# Substitutions in a minibinder for mannose-1-phosphate guanylyltransferase

This site on an Actinomycetes mannose-1-phosphate guanylyltransferase mixes greasy side chains with charged ones and runs into a proline-rich tail. A binder has to cover the nonpolar surface without leaving nearby charges stranded away from water.

Target sequence: MHAIVIAGGKGTRLGPLTAETPKALMRFGEFTLLEITLLRLREAGADRVTLCVSHLGEVIRQVIGSGDALGIAVEYCHDPVPLGTAGPLRQVPHWEEPALVMNCDILTALDFGRLYRLHVDSGARMTVATQRRHVVVPFGVIEFAETGHEVRAIREKPSLPFDVSAGIYVVDPKAKDLIPMREPTDMPALMRALLEEGHSVQASSFTDVWHDIGTPAGYQAAQRDFAADPTAYLVPKIATPQP

Starting binder: DDDDDDRPRRMTATERLYALVYARMLNGAMEKARKRRRDDGDDADDPEFQRLMARGKEIHAKLEAIRAGKLKVSNKEYRKLIGEAKAVYKELRR

The predicted pose of the binder on its target:
Amino acid sequence: MHAIVIAGGKGTRLGPLTAETPKALMRFGEFTLLEITLLRLREAGADRVTLCVSHLGEVIRQVIGSGDALGIAVEYCHDPVPLGTAGPLRQVPHWEEPALVMNCDILTALDFGRLYRLHVDSGARMTVATQRRHVVVPFGVIEFAETGHEVRAIREKPSLPFDVSAGIYVVDPKAKDLIPMREPTDMPALMRALLEEGHSVQASSFTDVWHDIGTPAGYQAAQRDFAADPTAYLVPKIATPQP
Amino acid sequence: DDDDDDRPRRMTATERLYALVYARMLNGAMEKARKRRRDDGDDADDPEFQRLMARGKEIHAKLEAIRAGKLKVSNKEYRKLIGEAKAVYKELRR
Repeated sequence: MHAIVIAGGKGTRLGPLTAETPKALMRFGEFTLLEITLLRLREAGADRVTLCVSHLGEVIRQVIGSGDALGIAVEYCHDPVPLGTAGPLRQVPHWEEPALVMNCDILTALDFGRLYRLHVDSGARMTVATQRRHVVVPFGVIEFAETGHEVRAIREKPSLPFDVSAGIYVVDPKAKDLIPMREPTDMPALMRALLEEGHSVQASSFTDVWHDIGTPAGYQAAQRDFAADPTAYLVPKIATPQP
Repeated sequence: DDDDDDRPRRMTATERLYALVYARMLNGAMEKARKRRRDDGDDADDPEFQRLMARGKEIHAKLEAIRAGKLKVSNKEYRKLIGEAKAVYKELRR
């Protein structure tokens, strides 16, 4: 399996925490986030990882190197300017098979191998990992009749479900033909372009733990959850032997 | 197959990687426990603490030898070592 990790973000939402350090290198216990991600990708059957890096790429290279210490082959694709979450894909070399593509600011227990297999079996151009999230609307929500002026119902502070993107995808290499050269492009824009061209895009829902560490609240929640059980992230599903 | 559990063998790449993971976790926990005792003014020469640290260092050395490909262990010994690493790790964090 080929994996592509988008590690070019500056992490401006975290303020001073990322002034000198990429989000990918933020520590969870004795590991950087990127090391945890690489370990999980290896366990999912990734034999090759492409790190898409930008201006802090040398810092990432100094910490991760070739990936030999983690038992995984790591290659670097450097973009001199930020190109978003999909733009870097345009220039990934030797990308000939579906690849698992993900943002670098995610701490998750998602089974990447299962996501990859579902994509390959589907024939879709892209598969997005999704979670069901509930959002409380802090107001009374009015439902209108067809006339647009008559109130049909009101719901006080409803908890509404949404299926949200987890920032983790499996993408066919042909999808990069829809990515402009040297223009910032995010994954939602790539997905919209695929849909507009009539290509199949599917979702795969999951309930495993997922944290966006790109915000201070998400970062703090991830730190607490990791500290409670680091092995949930470091050793996916193979129980450690007990004497 | 249970008879093969007692034979020392070369560890797989995956088993060596898990030895790395537990060695780093254990080393980090030992460093934090030592720092907490200094910051709290506790006696660093406490015999129970010293025994726990000595056990942790022994387990860490074996895990590092496995990671480096320098130590053959049986399936049973490997499982026991990982289990002991987990137990010492939890004890150090209490």

The 94-residue binder approaches with its second and fourth helices. Each candidate is made from the best design so far, the template, and compared with it. All structures and binding changes here are computed, not measured in the lab.

## Y22S/K86H

Binder Y22 rests on target V235, and binder K86 on target T240. With Y22S/K86H applied, binding is predicted to weaken. S22 finds no steady partner and H86 only grazes target T231, so lost packing at either position could be responsible.

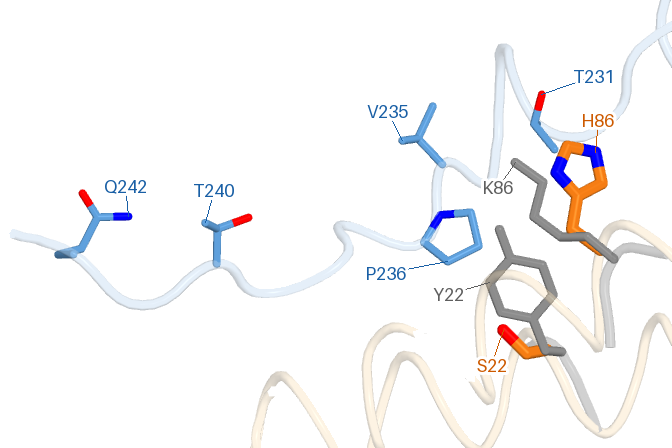
Y22S and K86H near target T231, V235 and T240, with old side chains gray, new ones orange and target residues blue. The close-ups each come from a single predicted structure, whose polar contacts are dashed; only those that persist from model to model count as bonds in the text.

## L20I/V21M/R79M

Binder L20 brushes target A69 and L70, V21 nestles against target F31, L39 and L234, and R79 meets target P241. Compared with the template, this candidate shows a large predicted loss of affinity. No reliable pose emerges. Methionine may crowd the space valine filled, but its effect is not isolated.

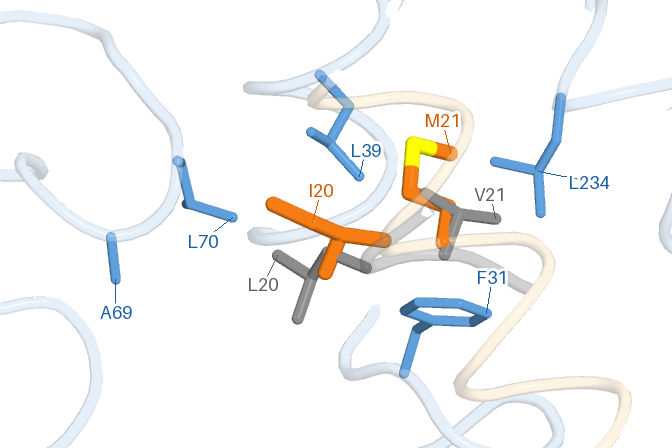
L20I and V21M beside target F31, L39, L70 and L234.

## G28E/I82V/K86L

Binder G28 skims target E30, I82 has no steady partner, and K86 lies on target T240. After these substitutions, the complex is expected to form less readily. The binder shifts, bringing E28 against target G29 and E30, while L86 loses target T240. Repulsion between the glutamates is one possible cost.

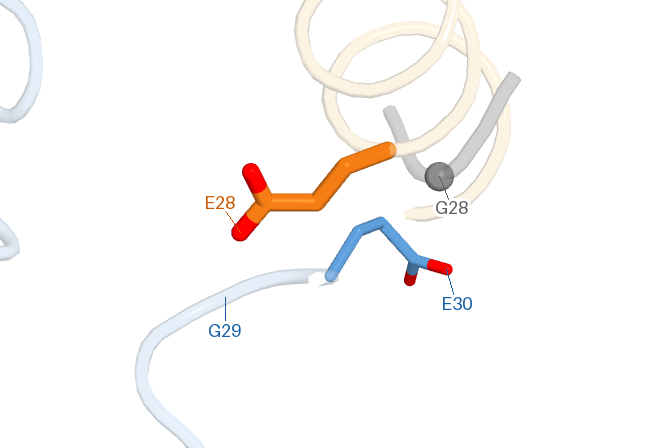
G28E beside target G29 and E30.

## R24I/R79N/I82V

Binder R24 forms a salt bridge with target E35, hydrogen-bonds to the target's E30 backbone and leans on its F31, although target R27 brings a like charge close. Binder R79 touches target P241, and I82 has no steady contact. In simulations, this variant binds far less favorably than the template. Its placement is uncertain, and isoleucine cannot supply arginine's polar bonds, making R24I a suspect.

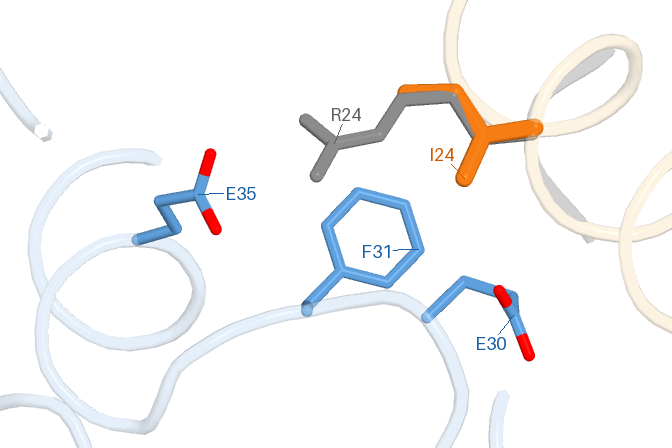
R24I laid onto the template's pose, near target E30, F31 and E35.

## R24F

Here binder R24, the partner of target E30, F31 and E35, changes alone. With R24F applied, predicted binding drops sharply. The model finds no convincing pose. A ring could in principle stack on target F31, so the result suggests that arginine's charge and hydrogen bonding matter more than bulk.

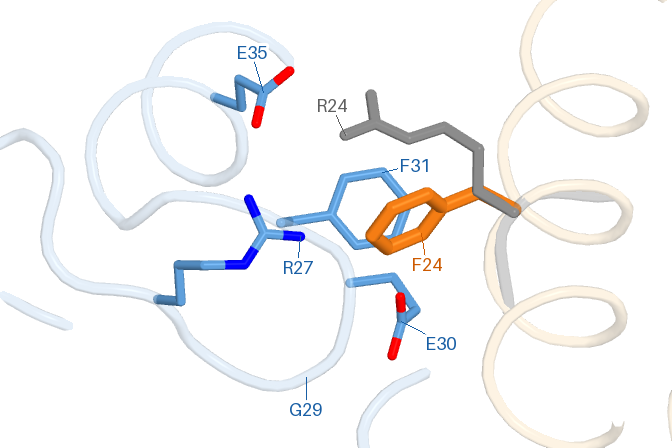
R24F laid onto the template's pose, near target R27, E30, F31 and E35.

## T14G

Binder T14 hydrogen-bonds to target R42. Relative to the template, T14G shows a loss of computed affinity. Glycine hardly reaches that arginine, and the missing bond probably explains the decline, perhaps along with glycine's tendency to loosen helices.

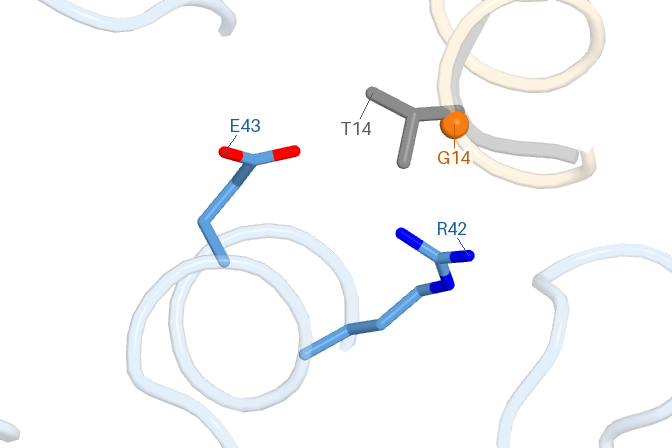
T14G beside target R42 and E43.

## Y18K/R93E

Binder Y18 hydrogen-bonds to target E43 and touches target V235, while R93 bonds to the backbone of target A227. With both replaced, the complex is expected to form much less readily. No dependable pose remains. Lysine lacks the ring's broad surface and glutamate cannot donate a hydrogen bond to a backbone carbonyl, so either could be costly.

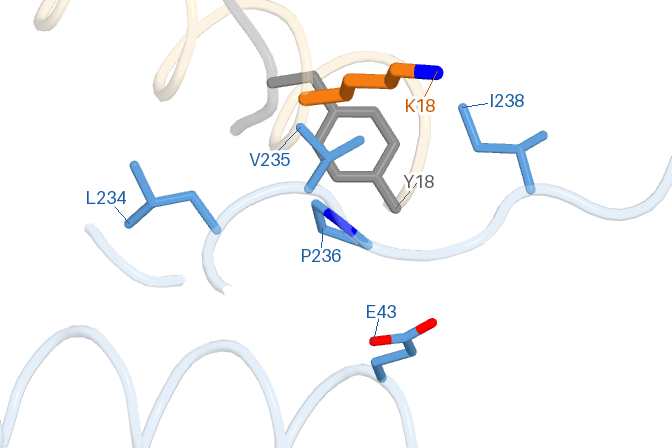
Y18K near target E43, L234 and V235.

## A13N/G28Y

Binder A13 and G28 lightly touch target R42 and E30, respectively. In simulations, the A13N/G28Y variant binds far less favorably. It has no well-defined placement. Tyrosine may be too large for the space glycine leaves, though the old contacts offer little explanation.

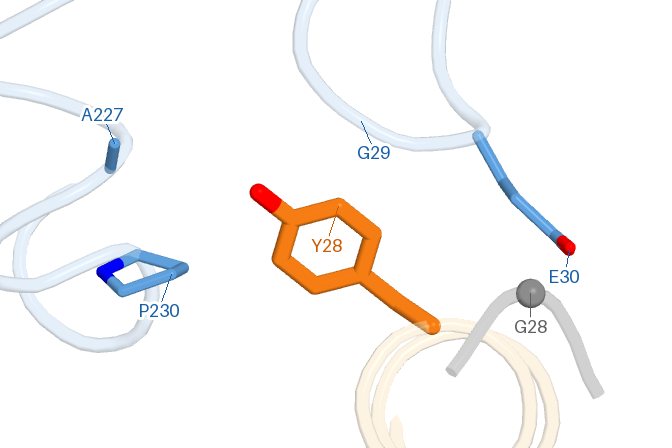
G28Y near target G29, E30 and P230.

## L17V

Binder L17 lies against target L39, R42 and L70. With L17V applied, binding is predicted to strengthen, and this candidate becomes the template. Valine keeps only target R42, and binder Y18 loses target V235. These contacts do not explain the gain, although a smaller side chain might let the helix settle more comfortably.

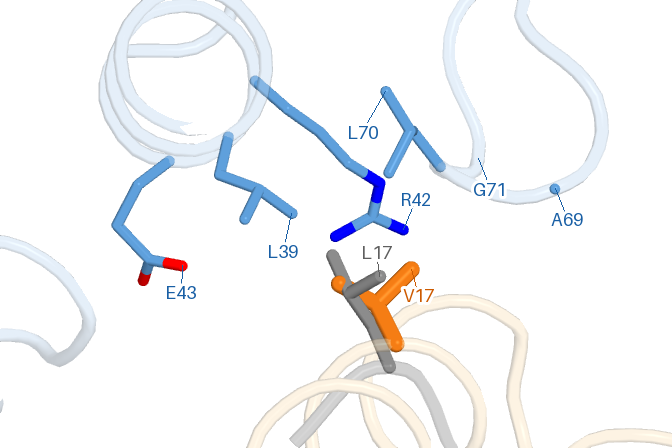
L17V among target L39, R42 and L70.

## Y22F/R24F

Binder Y22 covers target V235, and R24 still engages target E30, F31 and E35. Against the new template, this pair shows a steep loss of predicted affinity. No trustworthy pose appears. R24F did the same alone, so little can be learned about Y22F.

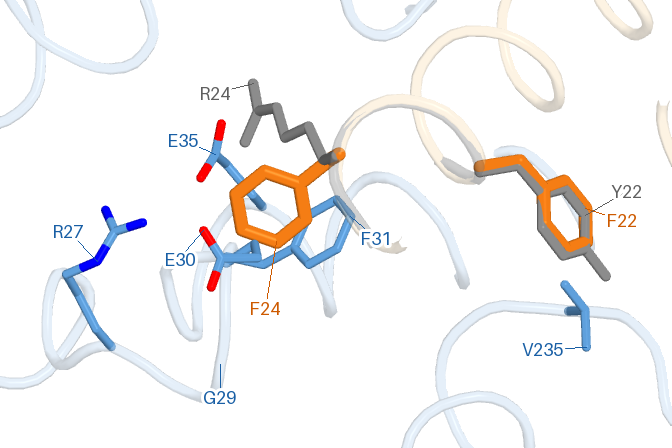
Y22F and R24F laid onto the template's pose, near target F31, E35 and V235.

## M25F

Binder M25 rests on target L234. After M25F, the complex is expected to form about as readily, and the template stays. The ring spreads across target F31, P230, T231, L234 and V235, but the binder shifts. That rearrangement may offset the added packing.

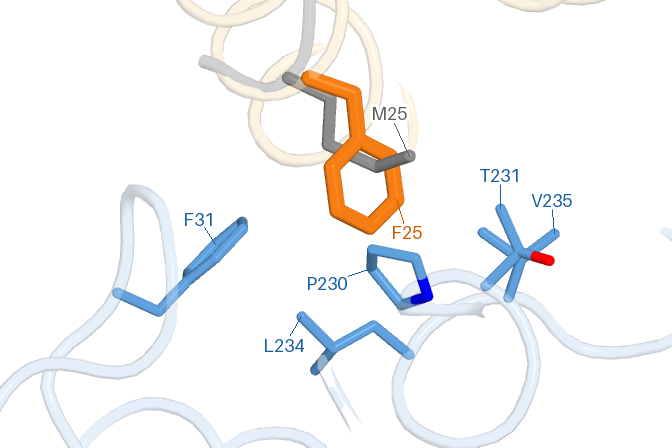
M25F among target F31, P230, L234 and V235.

## Y22M/R24A/K86R

Binder Y22 contacts target V235, R24 bridges to target E35, and K86 now only grazes target T240. In simulations, this variant binds much less favorably. The model cannot place it reliably. Losing R24 is again the likeliest cause, and since alanine is small, crowding would not account for it.

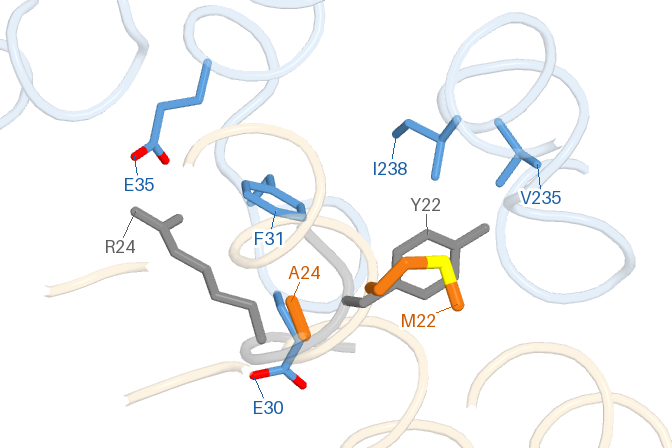
Y22M and R24A near target F31, E35 and V235.

## A13M/Y22W/E31K

Binder A13 skims target R42, Y22 lies on target V235, and E31 has no steady partner. With these substitutions applied, predicted binding improves, and all three enter the template. M13 reaches target G71, W22 spans target T231 and V235, and K31 forms a salt bridge with target E30. Broader packing and a complementary charge are both plausible contributors, but their shares are unknown.

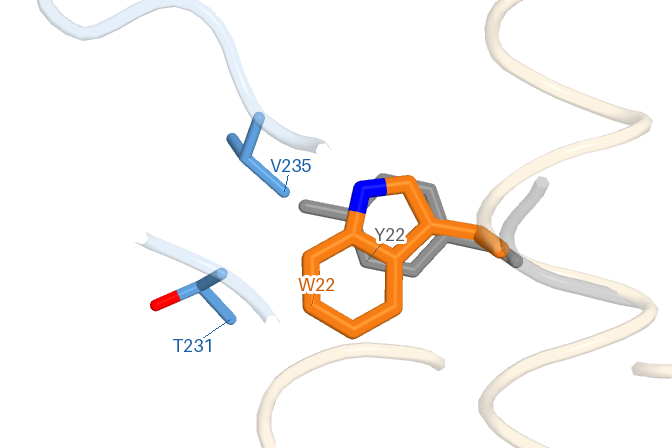
Y22W against target T231 and V235.

## Y89F

Binder Y89 just reaches target P230. Compared with the template, Y89F shows essentially no change in computed affinity and is not kept. Phenylalanine sits more firmly on the proline, and the hydroxyl seems to matter little.

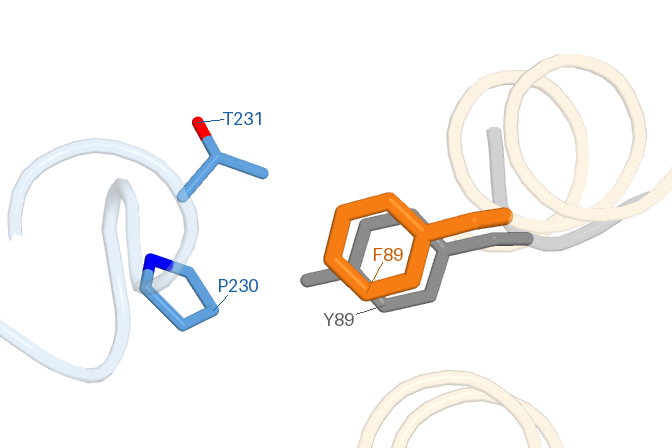
Y89F beside target P230 and T231.

## M25L/N27K

Binder M25 now touches target F31 and L234, while N27 has no steady contact. With this pair, the complex is expected to form more readily, and both substitutions are carried forward. L25 meets target P230, and K27 joins binder K31 against target E30. Binder N75 and I82 also gain contacts with target P243 and T240. Extra positive charge near the glutamate may help, though neither substitution is tested alone.

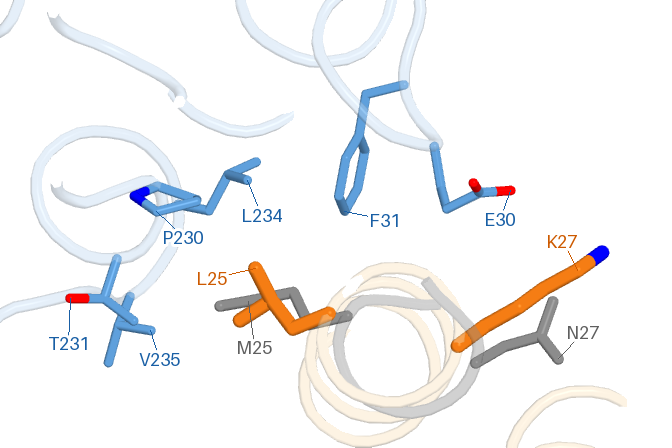
M25L and N27K near target E30, F31, P230 and L234.

## W22A/R24N/K27H

Binder W22 covers target V235, R24 holds target E30, F31 and E35, and K27 lies along target E30. In simulations, this variant binds far less favorably than the template. No clear pose survives, probably because it gives up both a large ring and positive charge facing the target's glutamates.

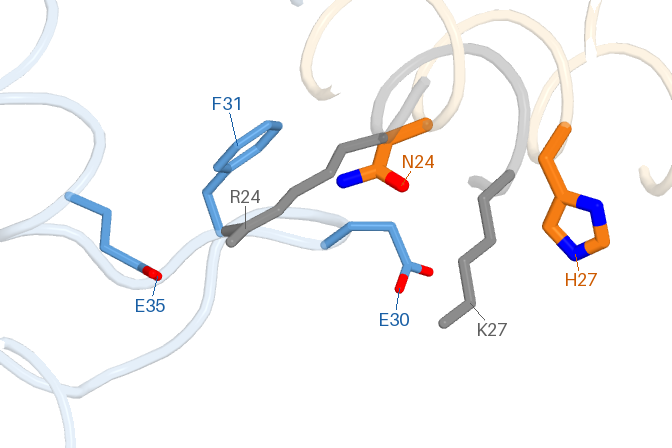
R24N and K27H near target E30, F31 and E35.

## K31L/Y89F

Binder K31 pairs with target E30, and Y89 now rests on target T231. With K31L/Y89F applied, predicted binding is reduced. F89 touches target P230 and T231, but L31 loses the salt bridge. Binder R24 also loses its backbone hydrogen bond, and I82 its contact with target T240. Because Y89F was neutral on an earlier template, K31L is the likelier cause.

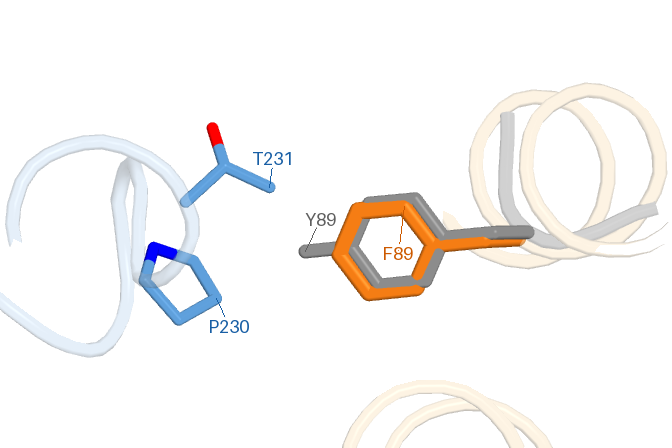
Y89F next to target P230 and T231.

## R79F/Y89E/R93Y

Binder R79 brushes target Q242 and P243, Y89 lies on target T231, and R93 hydrogen-bonds to the backbone of target A227 and A228. Relative to the template, this candidate shows a large loss of predicted affinity. F79 reaches target P241, but E89 and Y93 have no steady partners, and binder Y18, N75 and I82 lose contacts with the target's tail. The fourth helix appears to lose much of its grip.

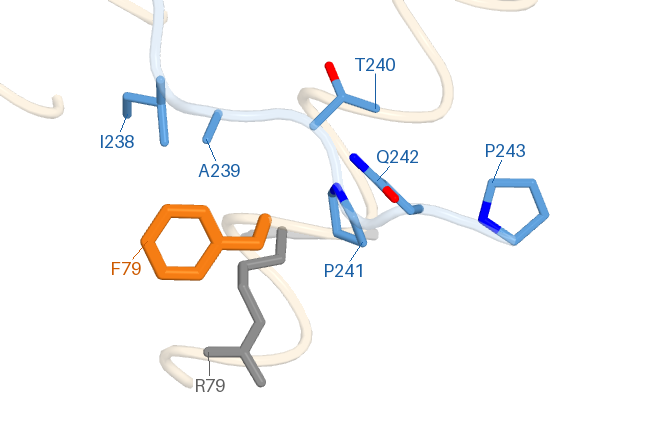
R79F near target T240, P241, Q242 and P243.

## What this target wants from a binder

The best design carries A13M/L17V/Y22W/M25L/N27K/E31K. Its modelled interface is confident, and it is predicted to bind far better than the starting binder.

Final binder: DDDDDDRPRRMTMTERVYALVWARLLKGAMKKARKRRRDDGDDADDPEFQRLMARGKEIHAKLEAIRAGKLKVSNKEYRKLIGEAKAVYKELRR

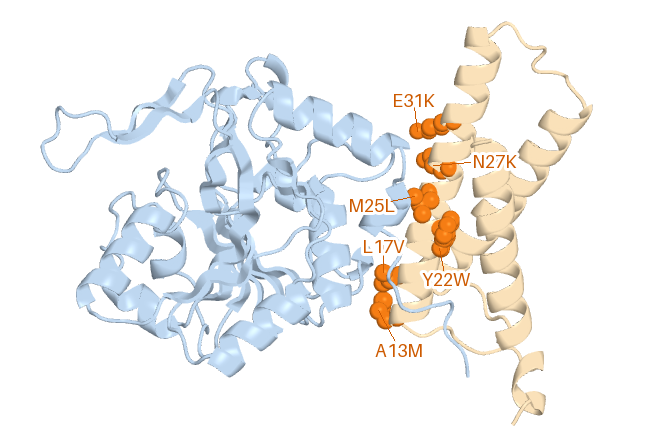
The final complex, with the target pale blue, the binder pale orange and side chains that differ from the start as orange spheres.

The predictions most clearly favor arginine at binder position 24, facing target E30, F31 and E35. Every candidate replacing it fares far worse. They also favor lysines at 27 and 31 beside target E30, and a hydrogen-bonding threonine at 14 for target R42.

For packing, the favored design uses valine at 17 near target R42 and L70, valine at 21 against target L39 and L234, tryptophan at 22 on target V235, and leucine at 25 on target P230. Binder Y18 covers the target's tail, a ring at 89 meets target T231, and R93 bonds to the target's backbone. Apart from V17, the support for these residues comes largely from combined substitutions.

The predictions argue against removing those polar bonds or the positive charge near target E30 and E35, and more tentatively against shrinking position 22 or enlarging G28. More contact is not sufficient in itself: the broad packing of F25 leaves predicted binding about the same, while the smaller V17 improves it.